A helical minibinder against ferritin, mutation by mutation

Target, ferritin from the FCB group: MPMLSKPMQDALNCQINVEFASANQYLALSAFFERINMKGCAHWMRIQHEEELAHGMKILDYIHDRDGEVTIGTVEAPDTNWGTPQEGFQAALDGERQNSKQIGDLVELATSEKDHSTHAFLQWFVNEQIEEEATAQDIIDKLTFVGDDRTGQFMIDQELAQRVPPPETQAEQD

Starting binder, 79 residues: NVPADLFKGFLKAYDAAKGNPALQFKLAFQVFMRMLRELKRLLKAAKGDKKAQAEANKDFKAALKQLSPVHEQFLRELQ

This is the structural model for those sequences.
Amino acid sequence: MPMLSKPMQDALNCQINVEFASANQYLALSAFFERINMKGCAHWMRIQHEEELAHGMKILDYIHDRDGEVTIGTVEAPDTNWGTPQEGFQAALDGERQNSKQIGDLVELATSEKDHSTHAFLQWFVNEQIEEEATAQDIIDKLTFVGDDRTGQFMIDQELAQRVPPPETQAEQD
Amino acid sequence: NVPADLFKGFLKAYDAAKGNPALQFKLAFQVFMRMLRELKRLLKAAKGDKKAQAEANKDFKAALKQLSPVHEQFLRELQ
Repeated sequence: MPMLSKPMQDALNCQINVEFASANQYLALSAFFERINMKGCAHWMRIQHEEELAHGMKILDYIHDRDGEVTIGTVEAPDTNWGTPQEGFQAALDGERQNSKQIGDLVELATSEKDHSTHAFLQWFVNEQIEEEATAQDIIDKLTFVGDDRTGQFMIDQELAQRVPPPETQAEQD
Repeated sequence: NVPADLFKGFLKAYDAAKGNPALQFKLAFQVFMRMLRELKRLLKAAKGDKKAQAEANKDFKAALKQLSPVHEQFLRELQ
């Protein structure tokens, strides 16, 4: 199997930092929702934080599997406050859309270099981003439907409290 | 009015569950989620028809207001 090209290795390392920045944003969003006493939303964000960390690790492991070098760059601090629950989830959706564009750029690079292994590896992320965007949009829609109604917000918060981590982020599936 | 019809069925079940606060909350949560799904369906069916979408939203908000006193009673009983 050919080694990773320098451009591909650099792009994958950049994507690790993107995933870790996303993980930090979800952690900050979790802290925000705790502060405004929406513990179900905070729980939802905490699980997403764990998933983004796992996404970064998945790329890191892939680089090592290709005998590449991993480099960990600077991750900028996330925002610390959002106005409304809807604005918090909108920030999450905006981040997922930007990540989807960046994953698409990685797929284009792998294609142009005829890096079939990396192209195949990235398809998991392509499909994951479809689900990430749809899920965030669905939550935003629900929050929009209920607006400022306290009972509606409470019920949505209770729904989000039910989130269970997917199998790939459950370190122990006992 | 589809949200109102769902709410009528809920009120009957909710009253029958009197004395069981956990079940009453579960029923309220279930009707809320059904109302949300129905609103999403109506808005999708009314795509491009702003008047129909506004009516569906108005009906949902009215139904949601009727649920608020039930929710507040449940929280007080759990405290």

The site was a mostly helical stretch of the target running from Asp138 to Glu159. It offered a nonpolar surface made of Phe145, Val146, Gly152, Phe154, Met155 and Ile156. Around this lay the polar and charged residues Asp138, Lys142, Thr151, Gln158 and Glu159, along with Asp149 in a loop. All structures and outcomes described here were computed, and none rests on a binding measurement.

The starting binder met this surface with its second and third helices. Helix 2 contributed Phe25, Phe29, Phe32, Met33, Leu36, Leu39 and Leu43, and its Lys40 formed a salt bridge with the target's Asp138. Helix 3 added Phe60, Leu64 and His71, which hydrogen-bonded to the target's Thr151. Each mutant was made from the baseline, meaning the best design up to that point, and compared with it.

The first mutation was Pro3 to Phe, in helix 1 of the binder, where the proline had no consistent contact with the target. The mutant came out ahead in the prediction and became the baseline. The phenylalanine made no lasting contact with ferritin either, so the interface did not explain the gain. An effect on the binder's own fold was possible.

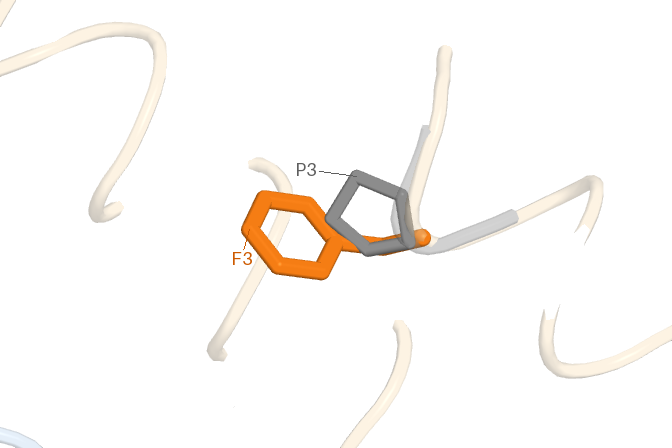
Pro3 to Phe, with the old side chain in gray and the new one in orange; target residues, blue in the close-ups, are too distant to appear here. Only one of the repeated predictions is pictured each time, with dashes for its possible hydrogen bonds; some don't hold up in repeat predictions, and the text doesn't count them.

Next, Phe29 in helix 2 was changed to Glu. The ring had rested against the target's Met155, Gln158 and Glu159. This mutation was predicted to impair binding and was dropped. The glutamate kept only the contact with Met155. It probably covered too little of the surface, and its negative charge would have been a poor neighbor for Glu159.

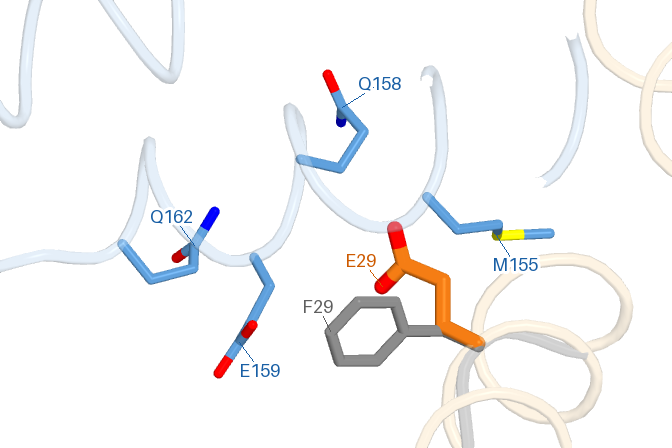
Phe29 to Glu, beside the target's Met155, Gln158, Glu159 and Gln162.

Phe29 to Tyr kept an aromatic ring at that same spot, over the target's Met155, Gln158 and Glu159, and added a hydroxyl. The mutant underperformed in silico, so Phe29 stayed. The tyrosine reached Met155 and Glu159 but no longer Gln158. The hydroxyl gained no hydrogen bond to the target, and in this background it may have nudged the ring out of position.

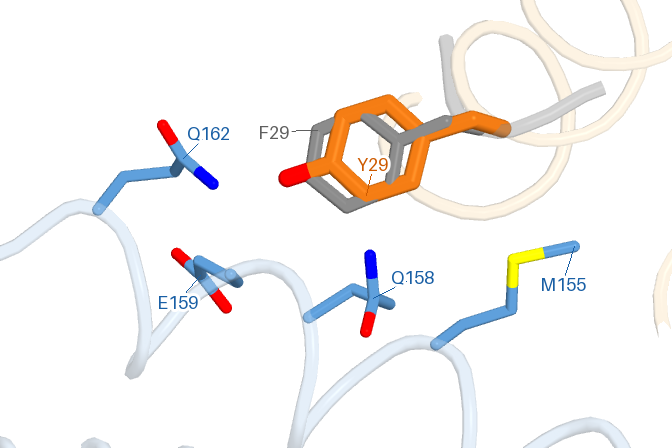
Phe29 to Tyr, with target residues Met155, Gln158, Glu159 and Gln162.

The same exchange was then made one turn along helix 2, as Phe32 to Tyr. This phenylalanine sat among the target's Val146, Gly152, Met155 and Ile156. The modelled interface deteriorated sharply, and the mutation was discarded. No reliable bound arrangement emerged, so there were no new contacts to read. Glycine has no side chain and can leave a shallow hollow for a ring to fill, and a hydroxyl in such nonpolar surroundings would probably lose its water without finding another partner.

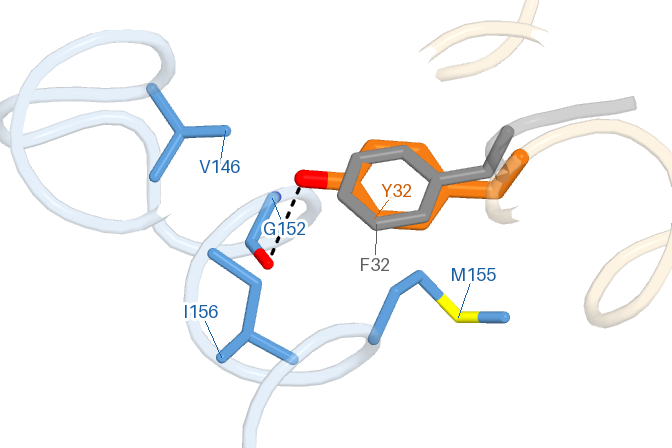
Phe32 to Tyr, among the target's Val146, Gly152, Met155 and Ile156.

Leu39, in helix 2, had leaned on the target's Phe145 and was changed to Arg. The mutant came out far behind in the prediction and was not kept. The binder could no longer be placed on the target with confidence. Arginine can stack on an aromatic ring, but here its long, charged side chain likely disrupted the nonpolar group of Leu36, Leu39, Leu43 and Phe60 that the binder gathered around Phe145.

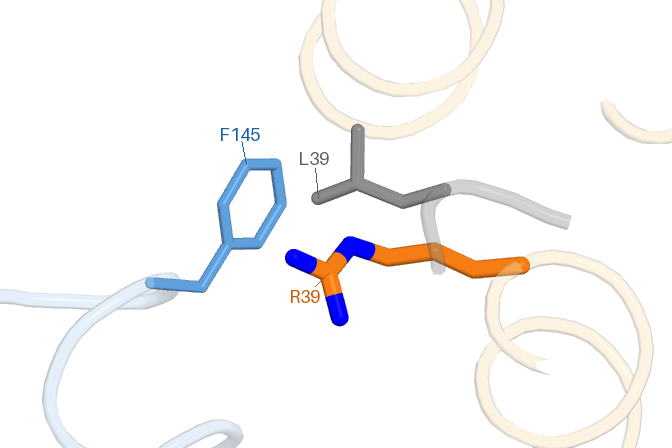
Leu39 to Arg, next to the target's Phe145.

Ala28 to Pro altered a helix 2 residue that only grazed the target's Met155. The modelled interface deteriorated, and the alanine was retained. Proline still just brushed Met155, but the binder's Phe25, a turn earlier, lost its contacts with the target's Phe154 and Met155. Proline cannot donate a backbone hydrogen bond, so it plausibly distorted the helix and drew Phe25 away.

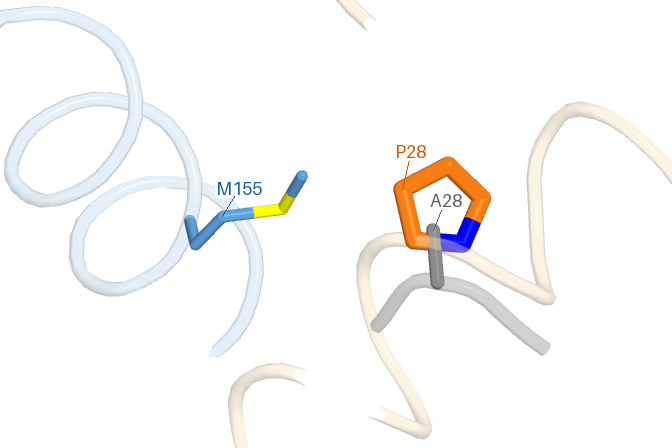
Ala28 to Pro, near the target's Met155.

In helix 3, Phe60 was changed to Tyr. The original ring lay against the target's Phe145 and Val146. A large impairment of binding was predicted, and the baseline stood. The modelled complex was too uncertain for contacts to be assigned. As at position 32, the likely trouble was a polar group and extra length in a snug, nonpolar space.

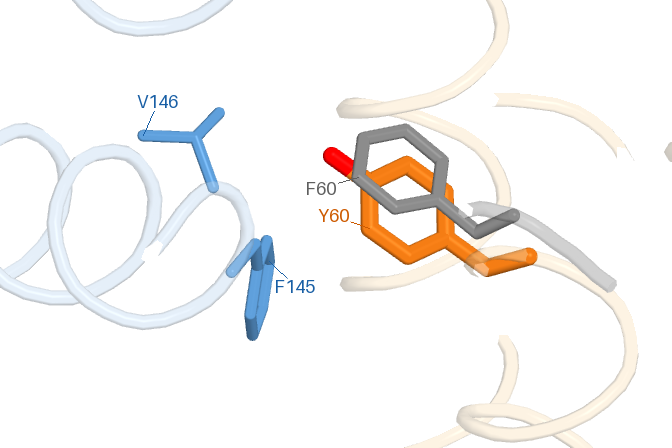
Phe60 to Tyr, with the target's Phe145 and Val146.

Phe32 to His put a smaller, polar ring in place of the one that touched the target's Val146, Gly152, Met155 and Ile156. It underperformed by a wide margin in silico and was set aside. No dependable binding position was found. A flat ring alone was apparently not enough, perhaps because histidine fills less space and its nitrogens need partners that these nonpolar side chains could not supply.

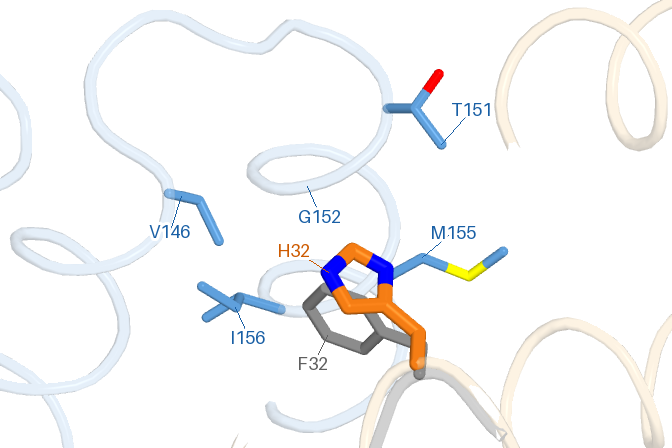
Phe32 to His, laid onto the baseline's pose, with target residues Val146, Thr151, Gly152, Met155 and Ile156.

Phe32 to Arg brought a long, positively charged side chain to the same patch of Val146, Gly152, Met155 and Ile156. In the prediction it fell far behind, and Phe32 remained. Again the placement of the binder was unreliable. The target's Asp149 was nearby, but any attraction to it presumably could not repay the cost of losing the ring and burying a charge.

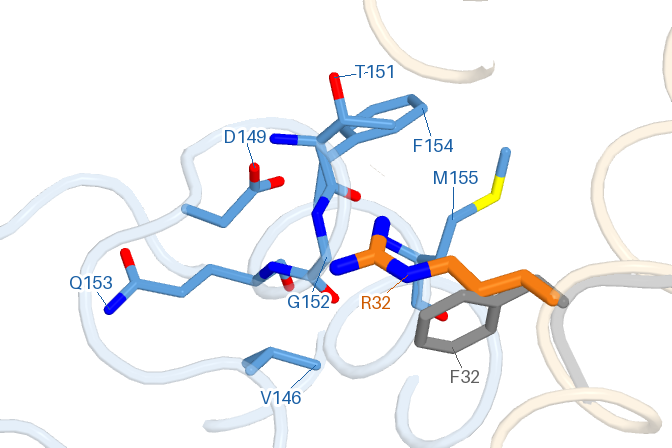
Phe32 to Arg, overlaid on the baseline's pose, with the target's Val146, Asp149, Thr151, Gly152, Gln153, Phe154 and Met155.

Leu36 to Ile changed the branching of a helix 2 side chain that contacted the target's Lys142 and Phe145. This was predicted to improve binding, and Ile36 joined Phe3 in the baseline. The isoleucine touched the same residues, so no new partner accounted for the result. It was equally large and nonpolar, and its shape may simply have fitted better against the Phe145 ring and the hydrocarbon part of Lys142.

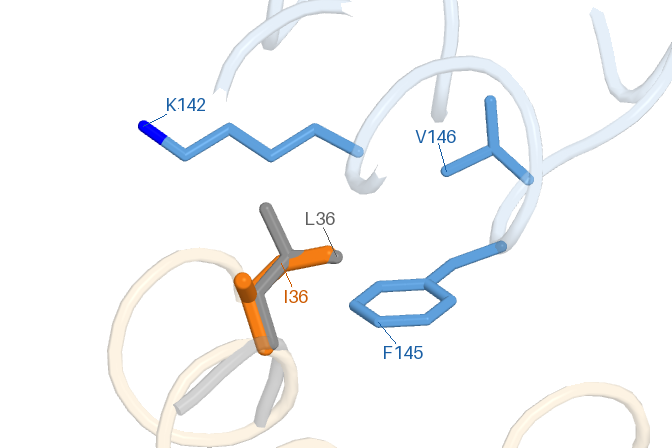
Leu36 to Ile, beside the target's Lys142, Phe145 and Val146.

Ser68, in helix 3, was changed to Asn. The serine had made only glancing contact with the target's Asp149 and Thr151. The mutant came out about level in the prediction, so the serine was left in place. The asparagine did form a hydrogen bond to Thr151. At the polar rim of a site, such a bond may do little more than replace one made with water.

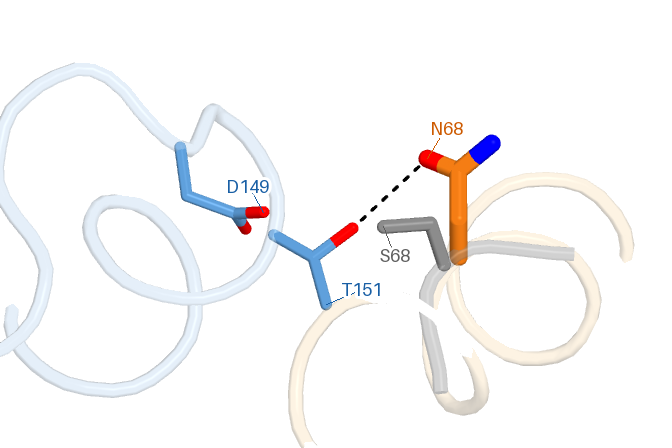
Ser68 to Asn, near the target's Asp149 and Thr151.

Ala28 to Gln placed a longer, polar side chain where alanine had skimmed the target's Met155. The mutant outperformed the baseline in silico and replaced it, carrying Phe3, Ile36 and Gln28. The glutamine itself hardly touched Met155, and the contacts changed in helix 3 instead. The binder's Ser68 gained a hydrogen bond to the target's Asp149, while His71 gave up its hydrogen bond to Thr151 and gained contact with Met155. Unlike proline, glutamine suits a helix, and it may have helped indirectly by letting the binder settle a little differently.

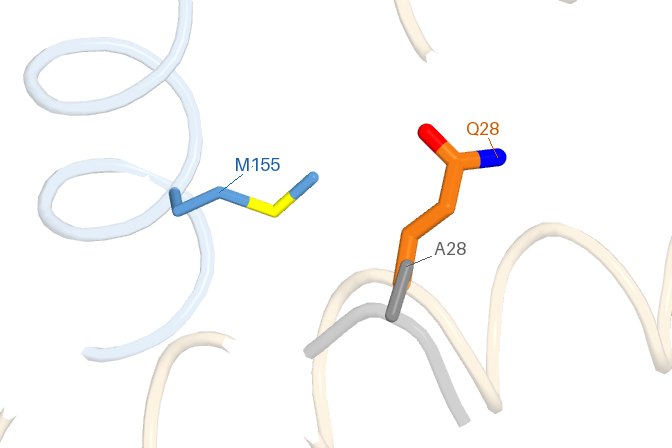
Ala28 to Gln, next to the target's Met155.

Leu64 to Tyr enlarged a helix 3 residue that fitted against the target's Val146, Asp149 and Gly152. The modelled interface deteriorated greatly, and the leucine was kept. The tyrosine still lay against Asp149 and made hydrogen bonds to it and to the backbone of Gly152. The binder's Lys40 also gained a salt bridge to the target's Asp141 and moved away from the like charge of Lys142. However, both position 64 and Phe60 lost contact with Val146, and Phe25 lost a contact that it had in the baseline with the target's Gln158. The bulky ring seemed to have shifted the binder, and the new polar bonds apparently did not make up for the lost packing.

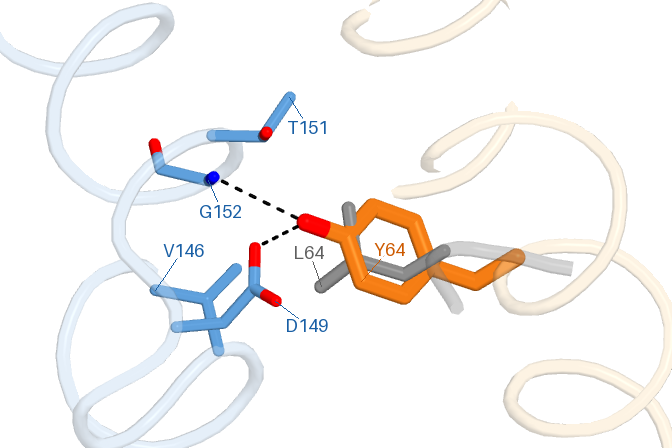
Leu64 to Tyr, with target residues Val146, Asp149, Thr151 and Gly152.

Phe32 to Gln offered a neutral, flexible amide to the target's Val146, Gly152, Met155 and Ile156, the residues surrounding the ring. Binding was predicted to be severely impaired, and the mutation was not adopted. The model gave no trustworthy bound position. Tyr, His, Arg and Gln differed in size and charge, but each brought polar atoms, which suggested that this patch needed a wholly nonpolar partner.

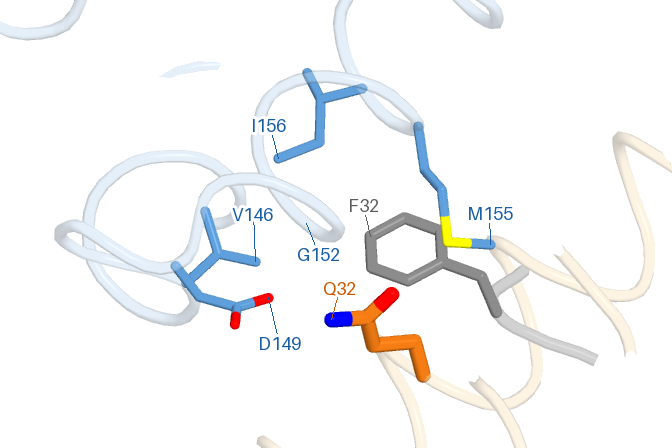
Phe32 to Gln, among the target's Val146, Asp149, Gly152, Met155 and Ile156.

Phe29 to Tyr was tried again, now in the baseline containing Ile36 and Gln28, where the phenylalanine still touched the target's Met155, Gln158 and Glu159. This time the modelled interface was essentially unchanged, and the baseline kept Phe29. The tyrosine held all of those contacts, including the one with Gln158 that it had lost earlier. The hydroxyl thus seemed tolerable when the ring could stay seated, though it brought no benefit in either background.

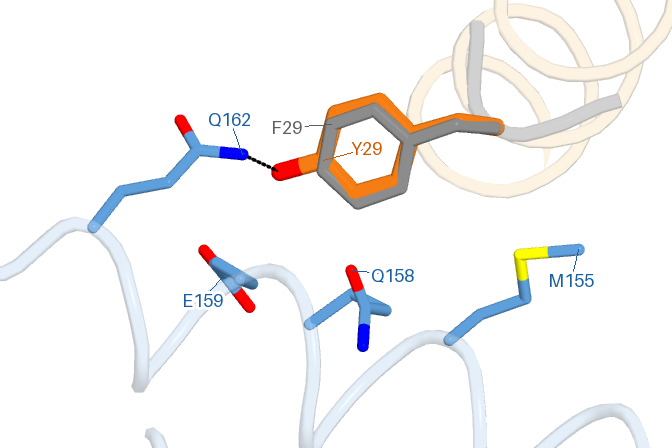
Phe29 to Tyr in the baseline with Gln28 and Ile36, beside the target's Met155, Gln158, Glu159 and Gln162.

Phe60 to Val substituted a small nonpolar side chain for the ring that met the target's Phe145 and Val146. The mutant came out a long way behind in the prediction and was not carried forward. Valine made no sustained contact with the target. In addition, the binder's Lys40 lost its contact with Phe145, and Leu64 lost its contact with Asp149. Together with the tyrosine result, this suggested that position 60 needed both reach and a nonpolar tip.

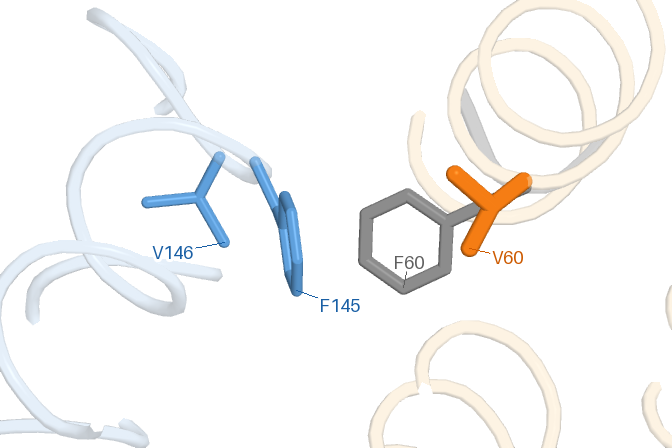
Phe60 to Val, next to the target's Phe145 and Val146.

The best design overall combined Pro3 to Phe, Ala28 to Gln and Leu36 to Ile. It far outperformed the starting binder in silico, and its interface was predicted with confidence.

Final binder: NVFADLFKGFLKAYDAAKGNPALQFKLQFQVFMRMIRELKRLLKAAKGDKKAQAEANKDFKAALKQLSPVHEQFLRELQ

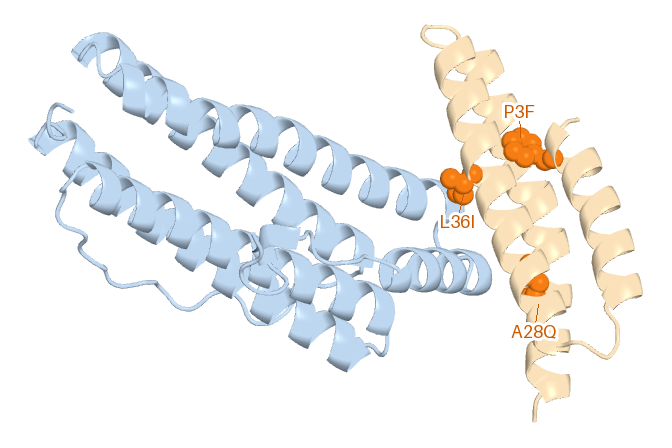
The whole final complex, with ferritin in pale blue, the binder in pale orange and the side chains that differ from the start as orange spheres.

For this target, the predictions favored a closely fitted nonpolar center. That meant Phe32 of the binder over the target's Val146, Gly152, Met155 and Ile156, Phe60 against Phe145 and Val146, and a compact Leu64 beside Val146 and Gly152. The target's Phe145 was best served by aliphatic side chains at 36 and 39, with Ile preferred to Leu at 36 and Leu to Arg at 39. Position 29 favored an aromatic ring across Met155, Gln158 and Glu159, and Tyr at best matched Phe there. The binder's Phe25, Met33, Leu43 and His71, and the salt bridge from Lys40 to the target's Asp138, completed the modelled interface but were never varied. With little or no direct contact, Gln was favored at 28 and Phe at 3, while Ser and Asn served about equally at 68.

The predictions weighed against polar or charged groups at 32, 39 and 60, even a single hydroxyl on either ring. They also disfavored a small side chain at 60, a bulky one at 64, an acid at 29 near the target's Glu159, and proline at 28 within helix 2. Added hydrogen bonds did not by themselves bring a predicted gain, and were a poor trade when they came at the expense of packing around the target's Val146.